Interviewer: The target is a TetR/AcrR family transcriptional regulator from Agrobacterium, with this sequence: MVRRKRGDKSTLEGELYETILMKSSYGFGLHGFDGTTMSKLSCEAGVSKGSLYNLFQNKRTLFHQCFLYRIKIENDEIFSASKSTSAPWSLETCLRLHLRLFSEKGSSFDLLQVSGSLPACAFEQTFYEDRLLPAVEHCRSLLDSFDGAADSIKSTEAVSTTLILSTLGLCLWSKVTGSGQFVDFPNSVLSATGCGSN

The starting design is an 82-residue minibinder: GRRKRKIIKEFKKEERKLMKEIEKVAKKLGLDVGAFYFFFKFFLSAIESKDDDDLDEIELIVKEPLEIAKEFIKKLKEELKK

The predicted pose of the binder on its target:
């Protein structure tokens, strides 16, 4: 029984909303903003075009909500990973998590790159502030936990910034070349990943 | 500060030079590298967010993207030779 009436906020309606955002994010990631239509998205999400327009009004609003949704779930995954593990995180495991989250089709970074004719500056600032800075904080918190680096909080922030942004660089390398095997992490990034080492 | 502004100015100059070379070599390989703009943009954003007094941190952040870009150019040129 379908009970998807307008104005009725139920658990089922919330699940449908998120399903639409997840499937639309993937579609936008695959075809770009300009290459995606509301008709295609409604079909892929399994909803009528009328329902899709009623929820989001237009493609631009849907894309923006997809972008914000992806930022949220990616940050939630970072947060959950930070809380749930009792085993020590290696810096490599941390950076590979961020690489995976940046690289997923329909990820927030993927959506940023495929925004097409939309004004990029608003998405850039939101991505930096709401997606990158939390990733930097996750990395910084891990670095602070390894050793007596507490006296160098600004140093661990700069190192963490460099590591996370270099991971974005690796994501772009992989995308351009079609394989991470084409490009290794630069020596400077690898040296920083071993900063508490020998 | 005056020193931070100088560092940013030099970063932007070097970024333009390296991005031009990346685009030139990538075009010969049929590769779209336009998204590399975001790589430099976010490093610049990080540099700009630092206090003027944090010159050692600024220099650390500035150096990394330029070295990465030079390595990318090197790998692209090696691919062209195949």

How does it sit?

Designer: All structures and outcomes here are computed, with no measured affinities behind them. Residues numbered above 100 are the target's, and the rest are the binder's. The binder lies on a largely helical surface. On its second helix, F42 nestles among L112, F127, Y128, L165 and their neighbours, F39 rests on G169, and Y37 hydrogen-bonds to E124. Its third helix runs from A158 to W173, and loop residue K50 forms a salt bridge with E157. This is our reference, the best design so far, to which swaps are applied.

Interviewer: What happens with Y37R+A46Y?

Designer: Predicted affinity decreases sharply. R37 loses the tyrosine's hold on E124, although K41 now pairs with that glutamate. Y46 reaches T161, while L60 comes away from A158 and V159. A large ring replacing alanine may push the helices off the surface, but the swaps cannot be judged separately.

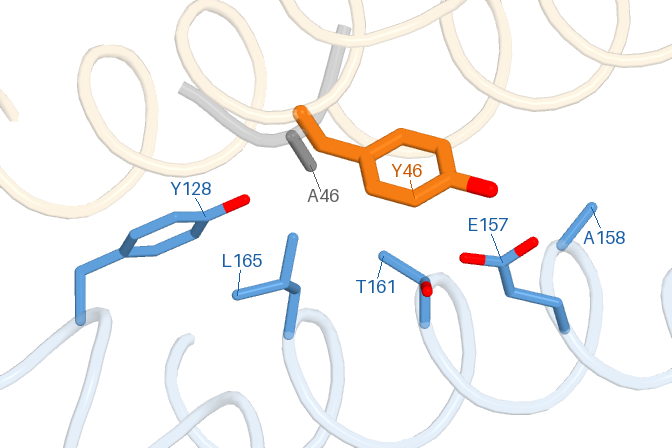
A46Y is shown near Y128, T161 and L165, with the old side chain gray, the new one orange and target residues blue. Each close-up shows one of several predicted models, with close polar atoms joined by dashes; the description keeps to bonds found in a majority of the models.

Interviewer: And S49V+I61R?

Designer: That design is predicted to bind far worse. In the reference, S49 grazes Y128 and I61 lies against A158. The variant cannot be placed reliably, so any explanation is tentative, but a long, charged arginine seems ill suited to a small nonpolar patch.

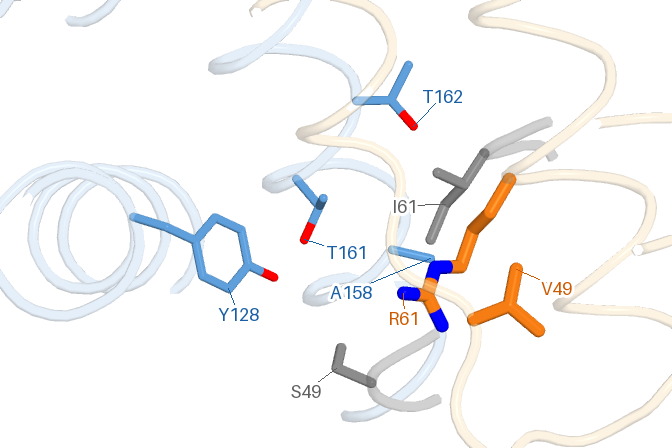
I61R and S49V are laid onto the earlier design's pose, near Y128, A158, T161 and T162.

Interviewer: How about I61V+F72Q+E79Q?

Designer: Together they are expected to reduce affinity greatly. The shorter V61 only skims A158, and Q72 still meets W173, but without an aromatic ring. Q79 gains a hydrogen bond to the T177 backbone, while Y37 leaves E124. The new bond may be poor compensation for lost nonpolar surface.

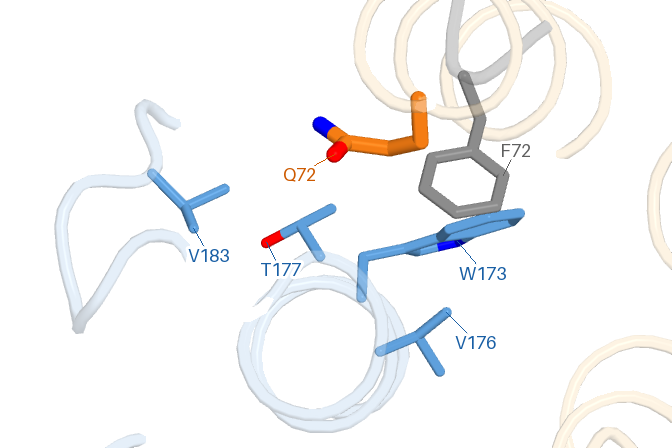
F72Q is shown with W173, V176 and T177.

Interviewer: What does F39W+I68Q do?

Designer: It is predicted to improve binding, and becomes the reference. Where F39 rested on G169, tryptophan also covers L168 and L172 and hydrogen-bonds to the L165 backbone. Glycine has no side chain, which plausibly leaves room for the larger ring, and the indole NH supplies a donor that phenylalanine lacks. Q68 touches S166 more lightly than isoleucine did, while E64 gains a hydrogen bond there. K41 replaces Y37 as the partner of E124. Tryptophan is an appealing explanation, though neither swap appears alone.

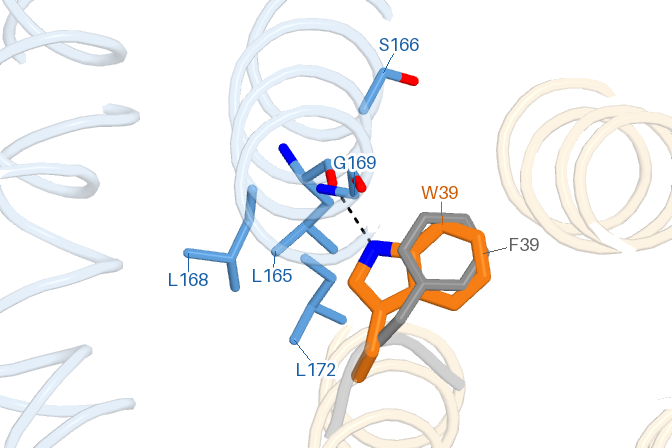
F39W is shown with L165, L168, G169 and L172.

Interviewer: Where does L31I+F43L+E64R leave things?

Designer: Predicted affinity decreases. I31 and L43 keep their predecessors' partners, V176 and L165. The clearer change is at 64, where arginine gives up T162 and the hydrogen bond to S166 and reaches A192 instead. Glutamate can accept a bond from the serine hydroxyl, which arginine's charged end cannot, so that loss may contribute.

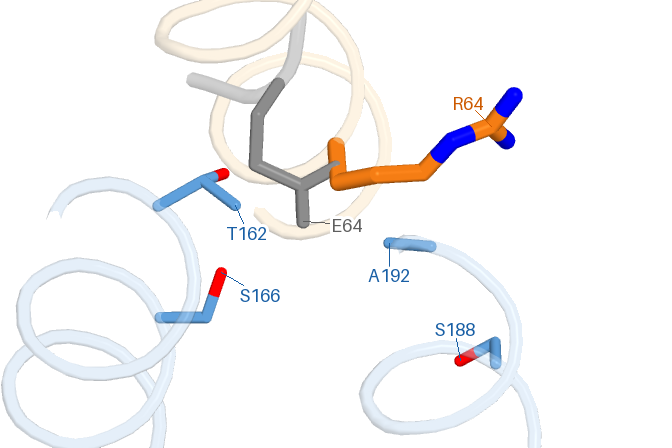
E64R is shown with T162, S166 and A192.

Interviewer: What about shortening side chains with L60V+E64D?

Designer: The pair is predicted to be harmful. V60 keeps A158 but loses V159. D64 retains the negative charge and the contact with T162, yet no longer reaches S166. Length seems to matter at one or both positions.

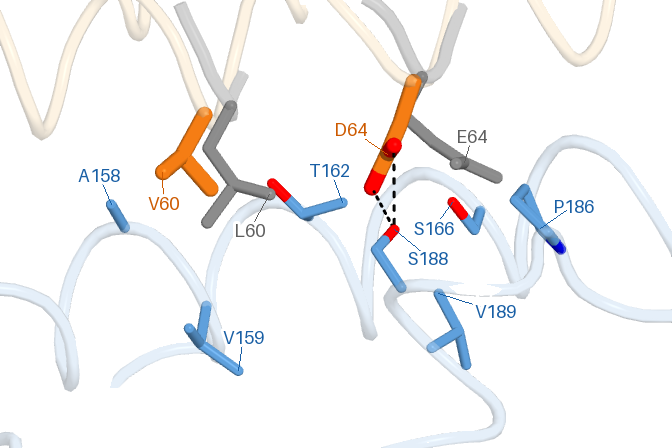
E64D and L60V are shown with A158, V159, T162 and S166.

Interviewer: And L60E+K75S?

Designer: This design is also predicted to bind worse. E60 loses V159, as valine did, and puts a charge beside the nonpolar A158. S75 still touches W173, though serine offers a ring much less surface than lysine's long chain does. Either change could be responsible.

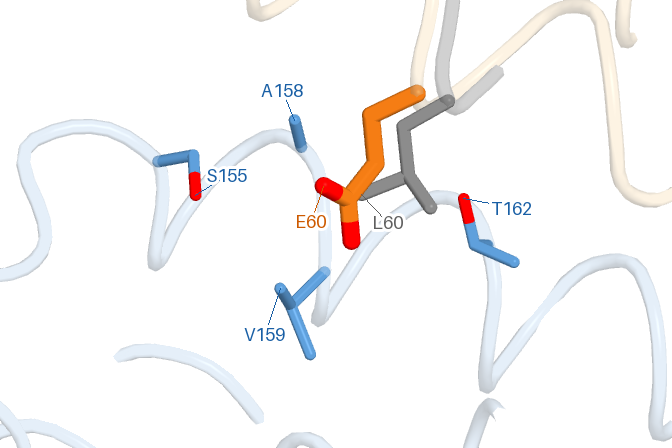
L60E is shown with A158, V159 and T162.

Interviewer: What comes of D32E+F38E+F42I?

Designer: A large drop in predicted affinity. Position 32 only brushes V176 either way. F38 lay against L112, A120 and E124, and its replacement brings a negative charge close to E124, where repulsion is likely. I42 keeps only F127 and L165 from the broad pocket that phenylalanine filled. The charge clash and the emptier pocket are both candidates.

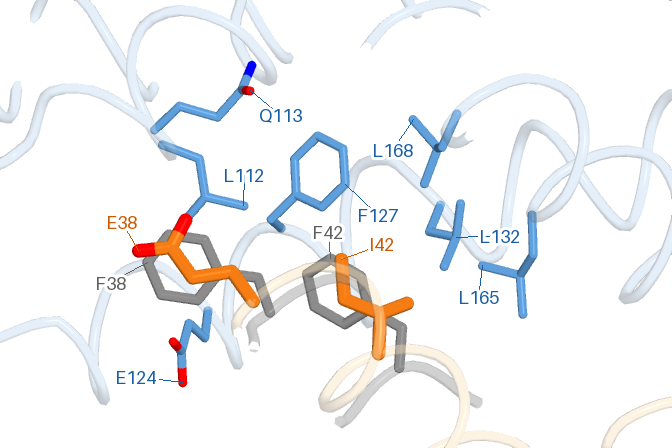
F42I and F38E are shown with L112, E124, F127 and L165.

Interviewer: How does A46M+E57A fare?

Designer: It is predicted to impair binding. In the reference, the backbone of A46 hydrogen-bonds to Y128. Methionine trades that for side-chain contact with Y128, L133 and T161, while A57 largely lets go of A158. As with tyrosine at 46, added bulk brings new contacts without a better result, suggesting a tight spot, though both come with another swap.

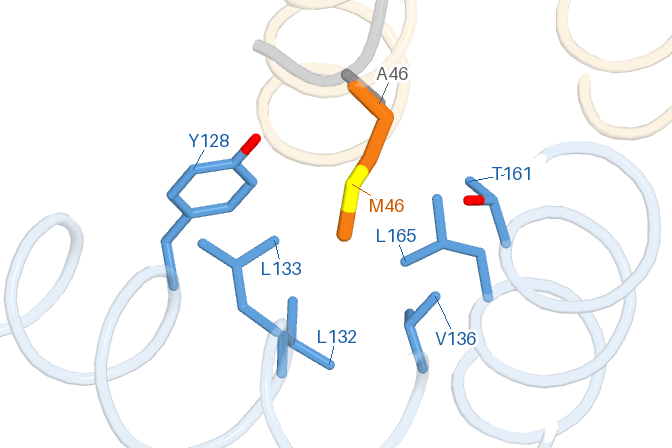
A46M is shown with Y128, L133 and T161.

Interviewer: What about L31V+F36W+F72L?

Designer: These swaps are expected to reduce affinity. W36 extends from L172 onto W173 and V176, V31 stays on V176, and L72 stays on W173. V33 loses V176, but D56 gains a salt bridge with K154. The contacts do not readily explain the decline, although losing the ring at 72 may play a part.

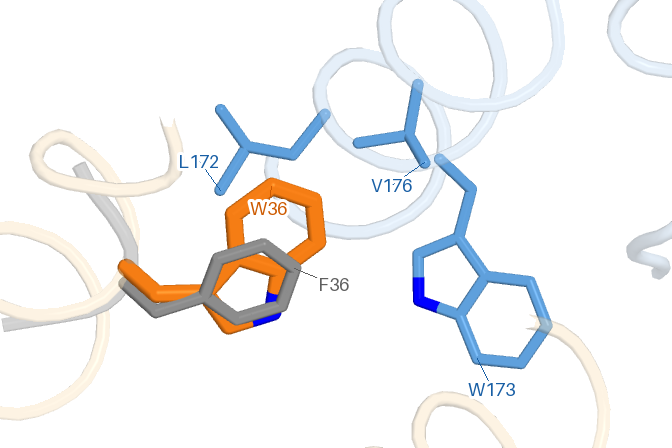
F36W is shown with L172, W173 and V176.

Interviewer: And F42L+L60F?

Designer: The combination is predicted to be harmless, binding about as well as the reference, which stays. L42 keeps Y128, L132 and L165 but gives up the rest of the pocket. F60 holds A158 and V159 and adds T162 and T193. A gain at 60 may offset a loss at 42, or both swaps may simply be tolerated. Either way, a ring at 42 is not indispensable here.

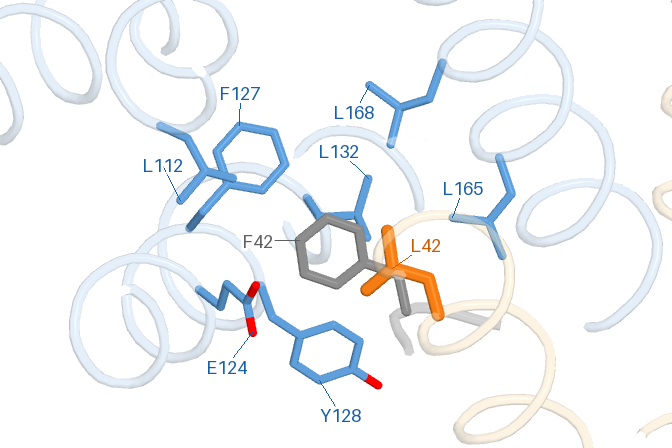
F42L is shown with L112, F127, Y128, L132 and L165.

Interviewer: What happens with A35G+F38I+K41R?

Designer: Predicted affinity increases, making this the reference. G35 eases away from Q113. I38 keeps L112 and E124 while dropping A120, and unlike glutamate it brings no charge against E124. R41 preserves the salt bridge to that residue, and W39 now touches W173 too. Smaller side chains may let the helix settle more comfortably, but no single swap can take the credit.

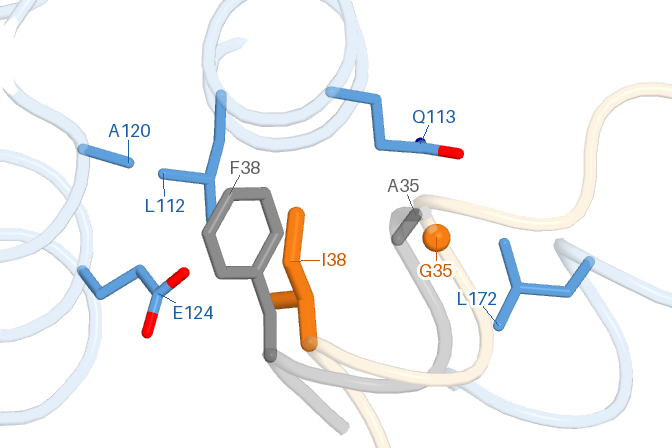
F38I and A35G are shown with L112, Q113, A120 and E124.

Interviewer: How about F43M+I61L+Q68Y?

Designer: It is predicted to bind worse. M43 has only a slight hold on L165, and L61 shifts from A158 to T161. In this reference, Q68 hydrogen-bonds to the S166 backbone and lies against G169 and W173. Tyrosine exchanges those contacts for packing on S166 and P186, so the slimmer amide may suit the space better.

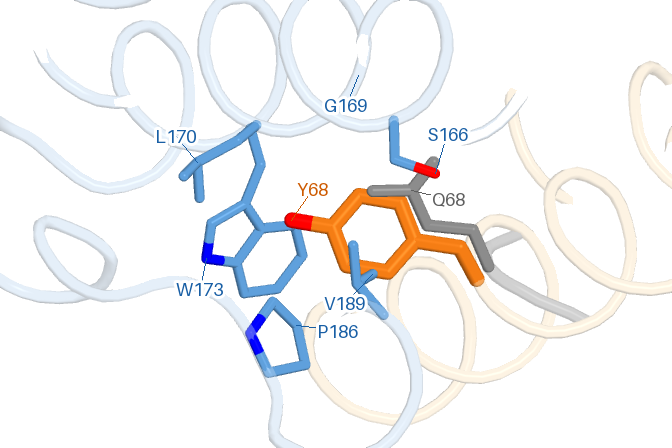
Q68Y is shown with S166, G169, W173 and P186.

Interviewer: And I61V+F72D?

Designer: That pair is predicted to be harmful. V61 keeps A158 and adds T161. F72 covered W173 and V176, whereas aspartate meets only W173 and places a charge on a hydrophobic patch, which is probably costly. Elsewhere, W39 loses W173 and E64 loses S166.

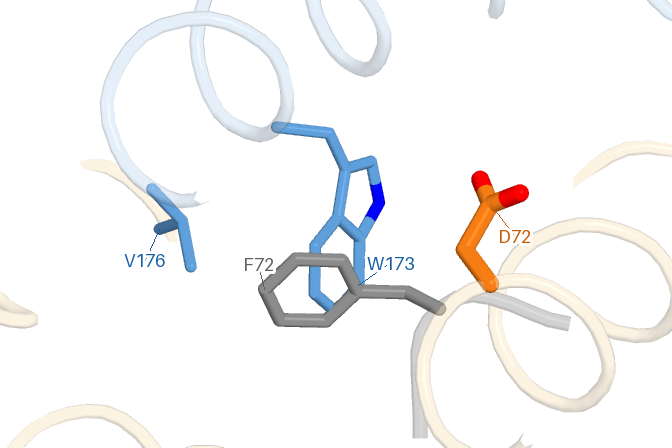
F72D is shown with W173 and V176.

Interviewer: What does R41K+E64R+Q68I do?

Designer: It is expected to reduce affinity. K41 maintains the salt bridge with E124. R64 again reaches A192 and gives up its hydrogen bond to S166, while I68 touches S166 but has no polar group to bond with its backbone. Leaving that serine without these partners is a plausible cause.

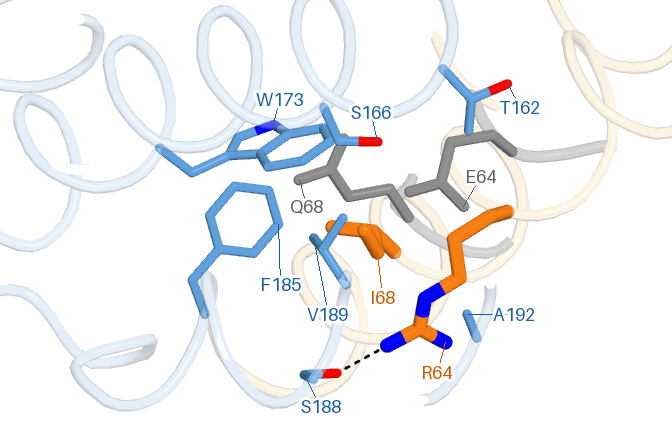
E64R and Q68I are shown with T162, S166, W173 and A192.

Interviewer: And E57R+A69N+F72N?

Designer: Predicted affinity decreases. R57 contacts S155 and A158 just as glutamate did. N69 gains a hydrogen bond to W173, which alanine only grazed, but N72 loses V176. As with aspartate at 72, W39 leaves W173 and E64 leaves S166, hinting that the phenylalanine helps seat both helices.

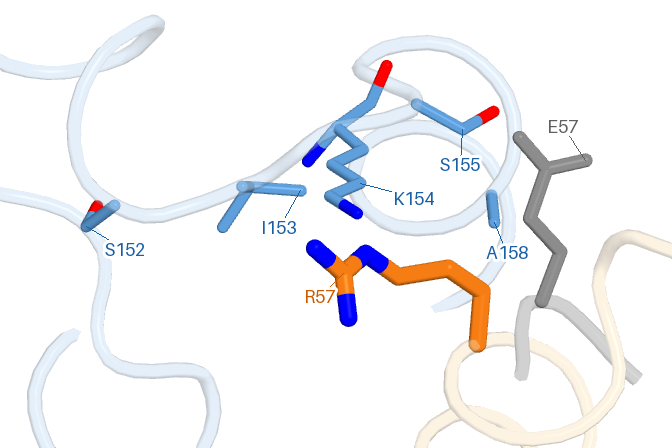
E57R is shown with K154, S155 and A158.

Interviewer: Which design comes out best overall?

Designer: The one carrying F39W+I68Q and A35G+F38I+K41R. It has a confidently modelled interface and is predicted to bind far better than the start: GRRKRKIIKEFKKEERKLMKEIEKVAKKLGLDVGGFYIWFRFFLSAIESKDDDDLDEIELIVKEPLEQAKEFIKKLKEELKK

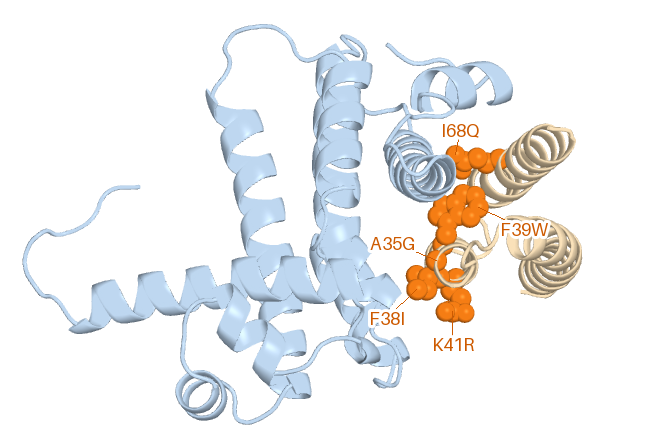
The final complex is shown with the target pale blue, the binder pale orange and side chains that differ from the start as orange spheres.

Interviewer: So what does this target want from a binder?

Designer: The predictions favor a hydrophobic core with well-placed polar partners, bearing in mind that the swaps always come in groups. On the second helix, that means tryptophan at 39 over G169, phenylalanine or perhaps leucine at 42 in the pocket by Y128, and phenylalanines at 36 and 43 against L172 and L165. Positions 35 and 46 are best kept small. Near E124, the preference is for a nonpolar residue such as isoleucine at 38 and a positive charge at 41.

On the third helix, they favor leucine or phenylalanine at 60 to span A158 and V159, isoleucine at 61, glutamate at 64 and glutamine at 68 to hydrogen-bond with S166, and phenylalanine at 72 against W173 and V176. They point away from an acid at 38, bulk at 46, charge at 60 or 61, arginine or aspartate at 64, and polar residues at 72. Extra contacts alone are no assurance of better predicted binding.